The target is a hemerythrin-like domain-containing protein from Campylobacter, and the sequence here may cover just one domain of it.

Target sequence: MEVKWSRDFSIKNMQLDKQHELIFEITNLANDLALNIQDNNTQHKNDLKQILVKLFQYIKIHFKDEEKFMESIDFPLIEEHKKSHQILVEKTKELLEHSDNIVKMSQELSILTKDWILDHFANEDLWIANFTKKPYTFKKSIIP

The starting design is a 63-residue minibinder with two helices: MPSRSEMIERLLRLALALLRAARRRARDDRDGGDGDGDDDDRRRDIEVYVQLARFLIELALAL

This is the structural model for those sequences.
């Protein structure tokens, strides 16, 4: 299933919104390449691994930028978001370090990208987006 | 499943978007005046964008 960025996901920060859009697009590319890996084509499996390593480096930059933005708007769930970022970093490191079986890695990485990375952006970052849309009552205790 | 031609166009489009993002990051730092010793981090970040874009271009050339 493809996930597309839309203006509904905007967090009112153009740099972060463009980063989200690129992350969605490259993640979808990686999943499409994983689905098109034909039996035992080692070059395509290595290409997928390289895309994911480089995508993950980009995602770490995005997390750093996002955490700075959350501080700048006094976002009340920033510590929970930072923990989610750390979990994603650790899961990706573990996957890449144990990638001797490319078929298994491709399956587990599809789960990581769709269920953790894309879900993080589609659901957890919506909390940031909703917070930026409240014009006059921003208090740290507003979000349940 | 995307065709070879569609995949090449997609790879090149994404590479171009990454290079534009690298340019924006370089310009935003100059305009923002952040610069308390974060020049090395900014350059490393820009290099990440460029290396990802380069890899996507190399994949497109190999298809």
């Amino acid at each position: 299933m493809e996930v597309k960025w839309s203006r509904d996901f905007s967090i009112k920060n153009m740099q972060l919104d463009k980063q989200h859009e690129l992350i969605f697009e490259i993640t979808n590319l990686a999943n499409d390449l994983a689905l098109n890996i034909q039996d035992n084509n080692t070059q395509h499996k290595n290409d997928l691994k390289q895309i994911l390593v480089k995508l993950f480096q980009y995602i770490k930059i995005h997390f750093k930028d996002e955490e700075k933005f959350m501080e700048s708007i006094d976002f009340p769930l920033i510590e929970e978001h930072k923990k989610s970022h750390q979990i994603l970093v650790e899961k990706t490191k573990e996957l890449l370090e144990h990638s001797d079986n490319i078929v298994k890695m491709s399956q587990e990485l599809s789960i990581l990208t769709k269920d953790w990375i894309l879900d993080h952006f589609a659901n957890e970052d919506l909390w940031i987006a909703n917070f930026t849309k409240k014009p006059y009552t921003f208090k740290k205790s507003i979000i349940p | 499943m995307p065709s070879r031609s569609e995949m090449i166009e997609r790879l090149l489009r994404l590479a171009l978007a990454l290079l534009r993002a690298a340019r924006r990051r370089a310009r935003d730092d100059r305009d923002g005046g952040d610069g308390d010793g974060d020049d090395d981090d900014r350059r490393r970040d820009i290099e990440v964008y460029v290396q990802l874009a380069r890899f996507l271009i190399e994949l497109a050339l190999a298809l």

The site is a helical surface where the target's Leu22, Ile26, Leu29, Ile51, Tyr58 and Ile61 lie among charged residues such as Asp32, Lys54, Lys64 and Asp65. All structures and outcomes here are computed, with each verdict resting on a predicted interface rather than an assay. Each step mutates the binder's running best and is compared with it.

## Step 1: positions 1 and 48

Methionine 1 to serine with valine 48 to isoleucine is predicted to impair binding severely. Met1 only grazes the target's Asn36, while Val48, on the second helix, sits against the target's Gln57, Tyr58 and Ile61. Isoleucine might crowd that spot, but the variant cannot be placed reliably, and neither mutation is tested alone.

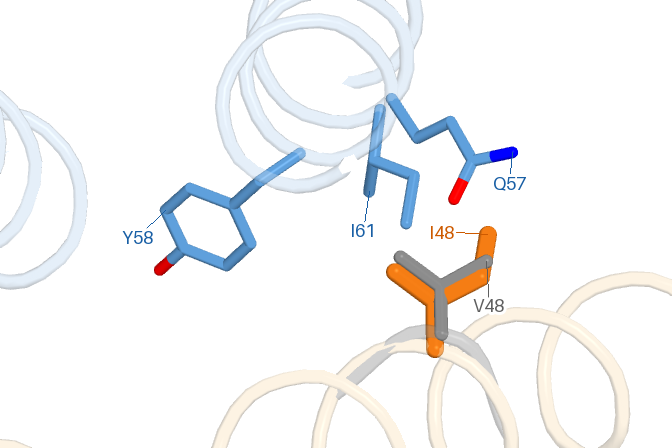
Valine 48 to isoleucine near the target's Gln57, Tyr58 and Ile61, with the old side chain gray, the new one orange and target residues blue. Here and below, any dashes link polar atoms that lie close in one sampled model; a bond that most other predictions lack is treated as absent in the text.

## Step 2: position 21

Alanine 21 to glutamine is predicted to improve binding. Alanine, on the first helix, makes no consistent contact, whereas glutamine rests against the target's Tyr58 and hydrogen-bonds to it. A longer side chain with an amide tip plausibly suits both the ring and its hydroxyl. This becomes the running best.

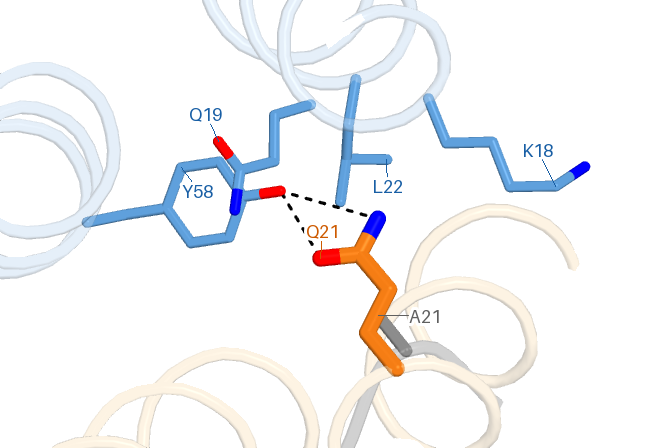
Alanine 21 to glutamine, with the target's Gln19, Leu22 and Tyr58.

## Step 3: position 18

Leucine 18 to isoleucine leaves predicted binding about the same. Leucine lies against the target's Leu22 and Tyr58, while isoleucine only brushes the target's Leu22 and Ile26. Keeping a hydrophobic side chain may be enough despite the looser fit. Leucine stays.

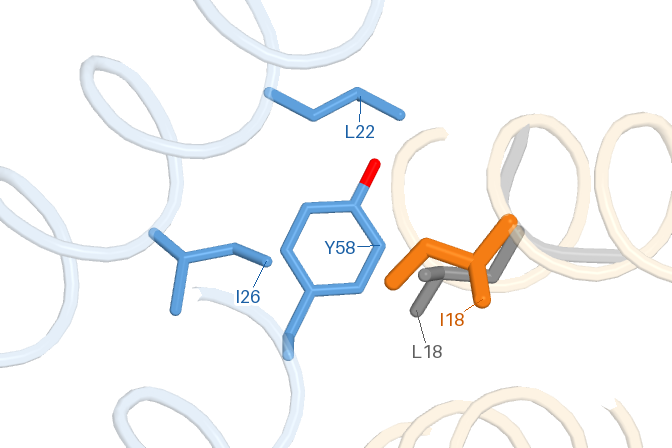
Leucine 18 to isoleucine, with the target's Leu22, Ile26 and Tyr58.

## Step 4: position 25

Arginine 25 to histidine is predicted to diminish binding. Arginine forms a salt bridge with the target's Asp65. Histidine, shorter and mostly uncharged, merely skims the target's Gln15, so the lost charge pair is the likely cost. Arginine stays.

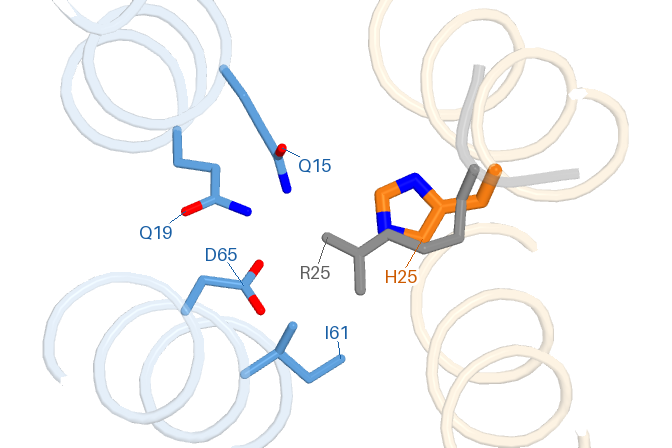
Arginine 25 to histidine, with the target's Gln15 and Asp65.

## Step 5: positions 1 and 52

With methionine 1 to isoleucine and leucine 52 to asparagine, the design is predicted to bind far worse. Leu52 nestles among the target's Ile26, Lys54 and Tyr58. The variant docks differently, with Asn52 touching the target's Leu22 and hydrogen-bonding to its Tyr58, and Ile1 meeting the target's Asn36. Losing a nonpolar anchor is a plausible but unisolated cause. Both mutations are dropped.

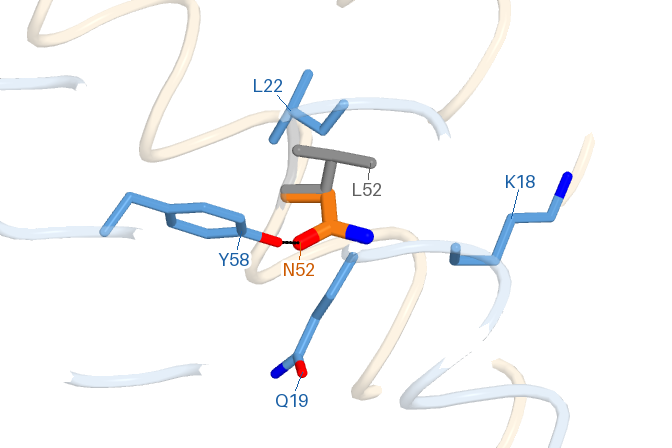
Leucine 52 to asparagine in overlaid designs, with the target's Leu22 and Tyr58.

## Step 6: position 7

Methionine 7 to tryptophan makes no appreciable difference to predicted binding. Methionine contacts the target's Leu29, and the larger ring also covers the target's Asp32 and Leu33. There seems to be room for bulk, but the contacts don't explain why it earns nothing. Methionine stays.

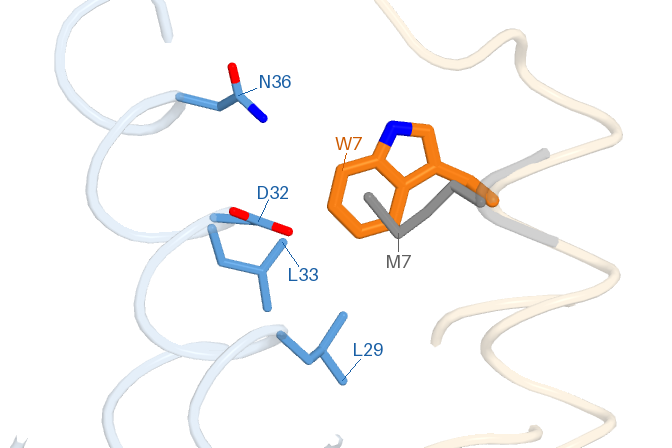
Methionine 7 to tryptophan, with the target's Leu29, Asp32 and Leu33.

## Step 7: positions 14 and 21

Leucine 14 to alanine with glutamine 21 to glutamate is predicted to bind about equally well. Ala14 gives up leucine's close contact with the target's Leu22 and Glu25. Glu21 keeps the hydrogen bond to the target's Tyr58 and adds one to its Gln19, but brings a negative charge near the target's Asp65. Gains and losses may cancel, and neither mutation is kept.

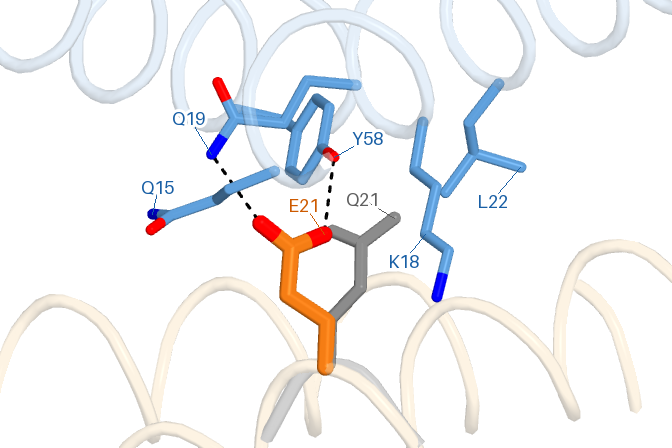
Glutamine 21 to glutamate, with the target's Gln19 and Tyr58.

## Step 8: position 18

Leucine 18 to asparagine is predicted to impair binding sharply. Leucine's contacts with the target's Leu22 and Tyr58 vanish, asparagine finds no lasting partner, and the binder shifts pose. Since isoleucine is tolerated, the position appears to need hydrophobic character more than an exact shape. Leucine stays.

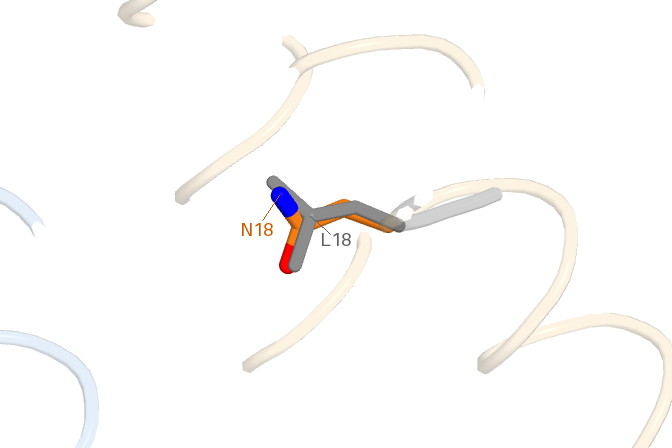
Leucine 18 to asparagine in overlaid designs, with no target residue near enough to draw.

## Step 9: position 21

The glutamine 21 to leucine variant is predicted to bind worse. Leucine still touches the target's Tyr58 and adds its Leu22, but cannot hydrogen-bond. The binder's Arg25 also loses its salt bridge to the target's Asp65. Nonpolar contact apparently fails to replace these polar links, so glutamine stays.

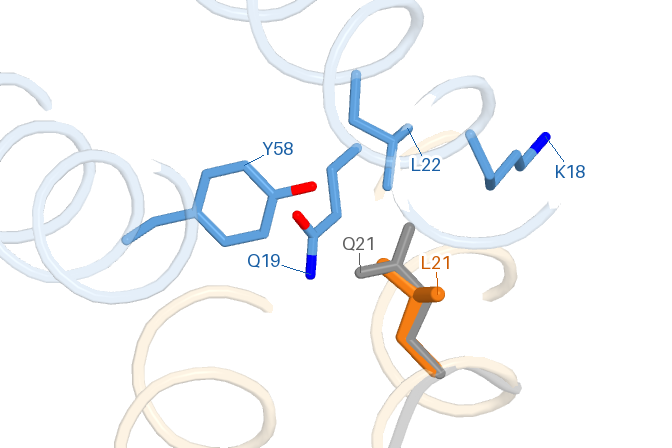
Glutamine 21 to leucine, with the target's Leu22 and Tyr58.

## Step 10: positions 10 and 56

Arginine 10 to glutamate plus leucine 56 to serine is predicted to diminish binding greatly. Arg10 lies on the target's Leu29 and pairs with its Asp32, while Leu56 lightly touches the target's Leu29 and Ile51. No reliable pose emerges. Glutamate could repel the aspartate, and serine removes nonpolar surface, so either may contribute. Both are discarded.

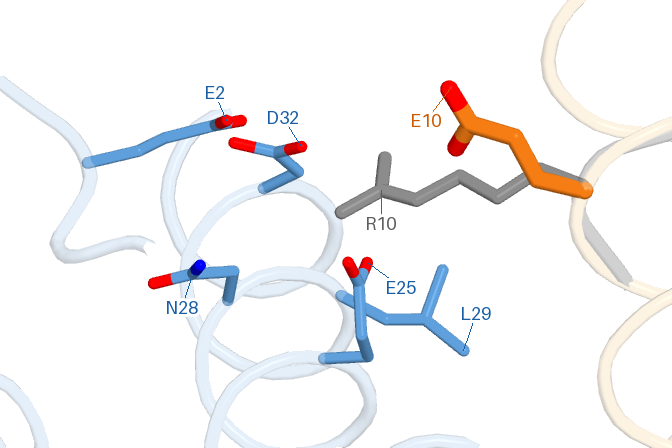
Arginine 10 to glutamate in overlaid designs, with the target's Glu25, Leu29 and Asp32.

## Step 11: positions 21 and 24

Together, glutamine 21 to tyrosine and arginine 24 to tyrosine are predicted to impair binding heavily. Tyr21 leaves the target's Tyr58 for its Gln15, Lys18, Gln19 and Leu22, hydrogen-bonding to that Gln19. Tyr24 grazes the target's Met14 and Gln15, where arginine has no stable contact. The binder's Leu18 and Val48 also lose the target's Tyr58, suggesting that the added bulk disturbs the fit around it. Neither mutation is kept.

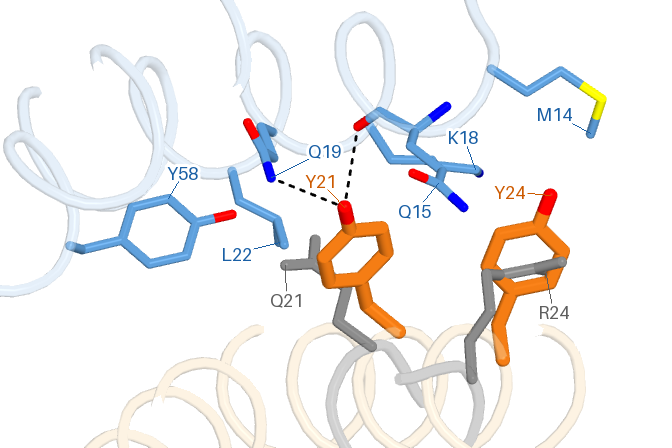
Glutamine 21 to tyrosine and arginine 24 to tyrosine, with the target's Met14, Gln15, Gln19 and Tyr58.

## Step 12: positions 1 and 55

Methionine 1 to serine with phenylalanine 55 to leucine is predicted to boost binding. Ser1, like methionine, hardly reaches the target's Asn36. The binder's Leu55 keeps the ring's contacts with the target's Gln50, Ile51 and Lys54 but loses its Asp47. Meanwhile, the binder's Pro2, Met7 and Leu14 gain contacts with the target's Asp32, Leu33 and Ile26, respectively.

The smaller side chain may let the helices settle better, though the credit cannot be divided. Serine's presence here also makes Ile48 the likelier problem in step 1. Both mutations enter the running best.

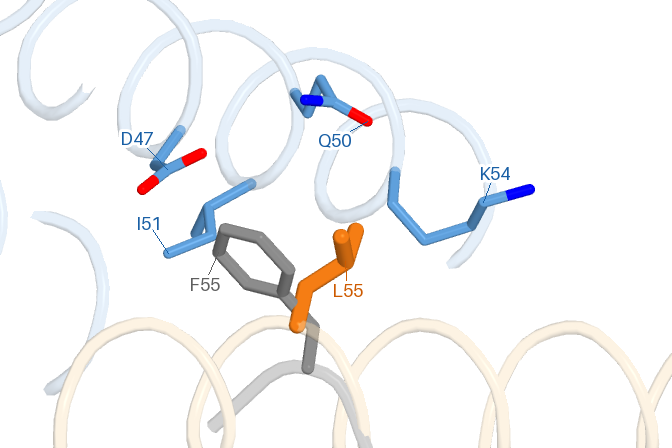
Phenylalanine 55 to leucine, with the target's Asp47, Gln50, Ile51 and Lys54.

## Step 13: positions 1 and 21

Serine 1 to glutamine with glutamine 21 to methionine is predicted to bind worse. Gln1 gains a hydrogen bond to the target's Asn36. Met21 lies against the target's Gln19, Leu22 and Tyr58 but gives up the bond to that tyrosine. This echoes leucine at position 21, although two changes are involved. Both are dropped.

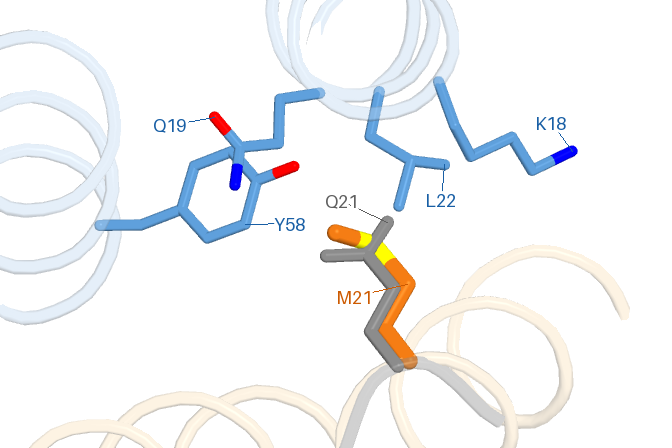
Glutamine 21 to methionine, with the target's Gln19, Leu22 and Tyr58.

## Step 14: position 41

Predicted binding is essentially unchanged by aspartate 41 to glutamate. Aspartate has no regular partner, while the longer glutamate forms a salt bridge with the target's Lys64. The binder's Asp45 already pairs with that lysine, so a second acid may add little, and the binder's Gln21 loses some contact with the target's Tyr58. Aspartate stays.

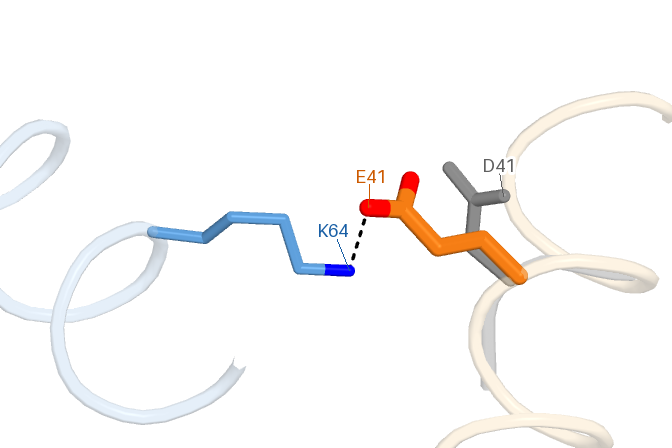
Aspartate 41 to glutamate, with the target's Lys64.

## Step 15: positions 10 and 21

Combining arginine 10 to histidine and glutamine 21 to phenylalanine is predicted to diminish binding substantially. His10 trades the salt bridge with the target's Asp32 for a hydrogen bond to its Glu25. Phe21 spreads over the target's Lys18, Gln19, Leu22 and Tyr58 without hydrogen-bonding, and the binder's Arg25 loses the target's Asp65. The lost polar links probably outweigh the added surface. Neither mutation is kept.

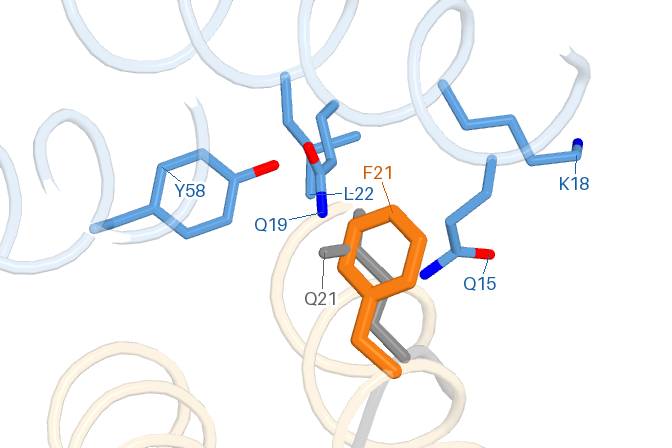
Glutamine 21 to phenylalanine, with the target's Lys18, Gln19, Leu22 and Tyr58.

## Step 16: positions 14 and 17

With leucine 14 to arginine and alanine 17 to proline, the binder is predicted to bind much worse. Leu14 rests on the target's Glu25 and Ile26, and Ala17 just brushes the target's Leu22. The variant has no dependable pose. Proline may kink the first helix, or arginine may bury a charge against nonpolar surface. Both are dropped.

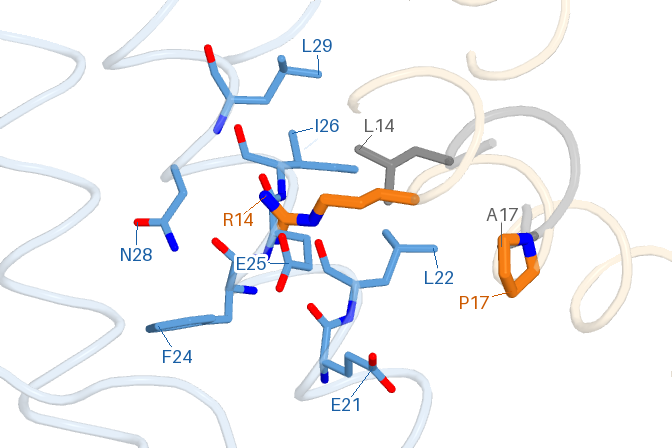
Leucine 14 to arginine and alanine 17 to proline in overlaid designs, with the target's Leu22, Glu25 and Ile26.

## What this target wants

The best design comes from step 12 and carries methionine 1 to serine, alanine 21 to glutamine and phenylalanine 55 to leucine. It is predicted to bind far better than the start, with a confidently modelled interface.

Final sequence: SPSRSEMIERLLRLALALLRQARRRARDDRDGGDGDGDDDDRRRDIEVYVQLARLLIELALAL

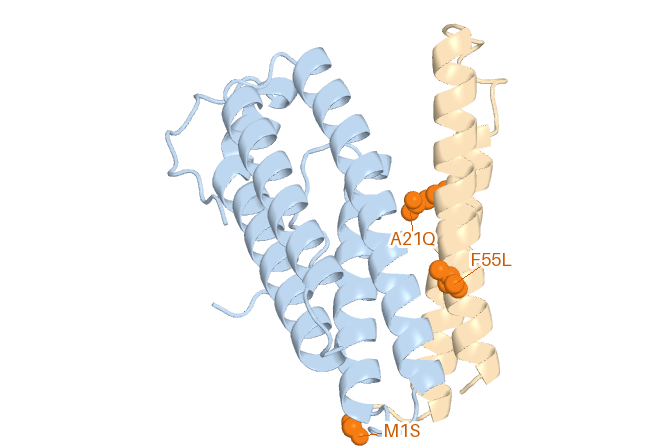
The final complex, with the target pale blue, the binder pale orange and side chains that differ from the start as orange spheres.

The predictions favor a nonpolar center built around the target's Tyr58. The binder's Leu18, Val48, Tyr49 and Leu52 surround that ring, and position 21 does best with a hydrogen bond to it, as glutamine provides. The binder's Met7 and Leu11 cover the area around the target's Leu29 and Leu33, while its leucines 55, 56 and 59 meet the target's Ile51.

At the edges, the predictions favor complementary charges. The clearest case is the binder's Arg25 with the target's Asp65. The binder's Arg10 and Asp45 likewise pair with the target's Asp32 and Lys64, though neither is tested alone.

They disfavor asparagine at binder position 18, leucine at 21 and histidine at 25. Paired mutations also argue, less firmly, against aromatic rings at 21, isoleucine at 48, a polar residue at 52, an acid at 10 and proline within the first helix. Extra contact alone, as with the binder's Trp7 or Glu41, brings no predicted gain.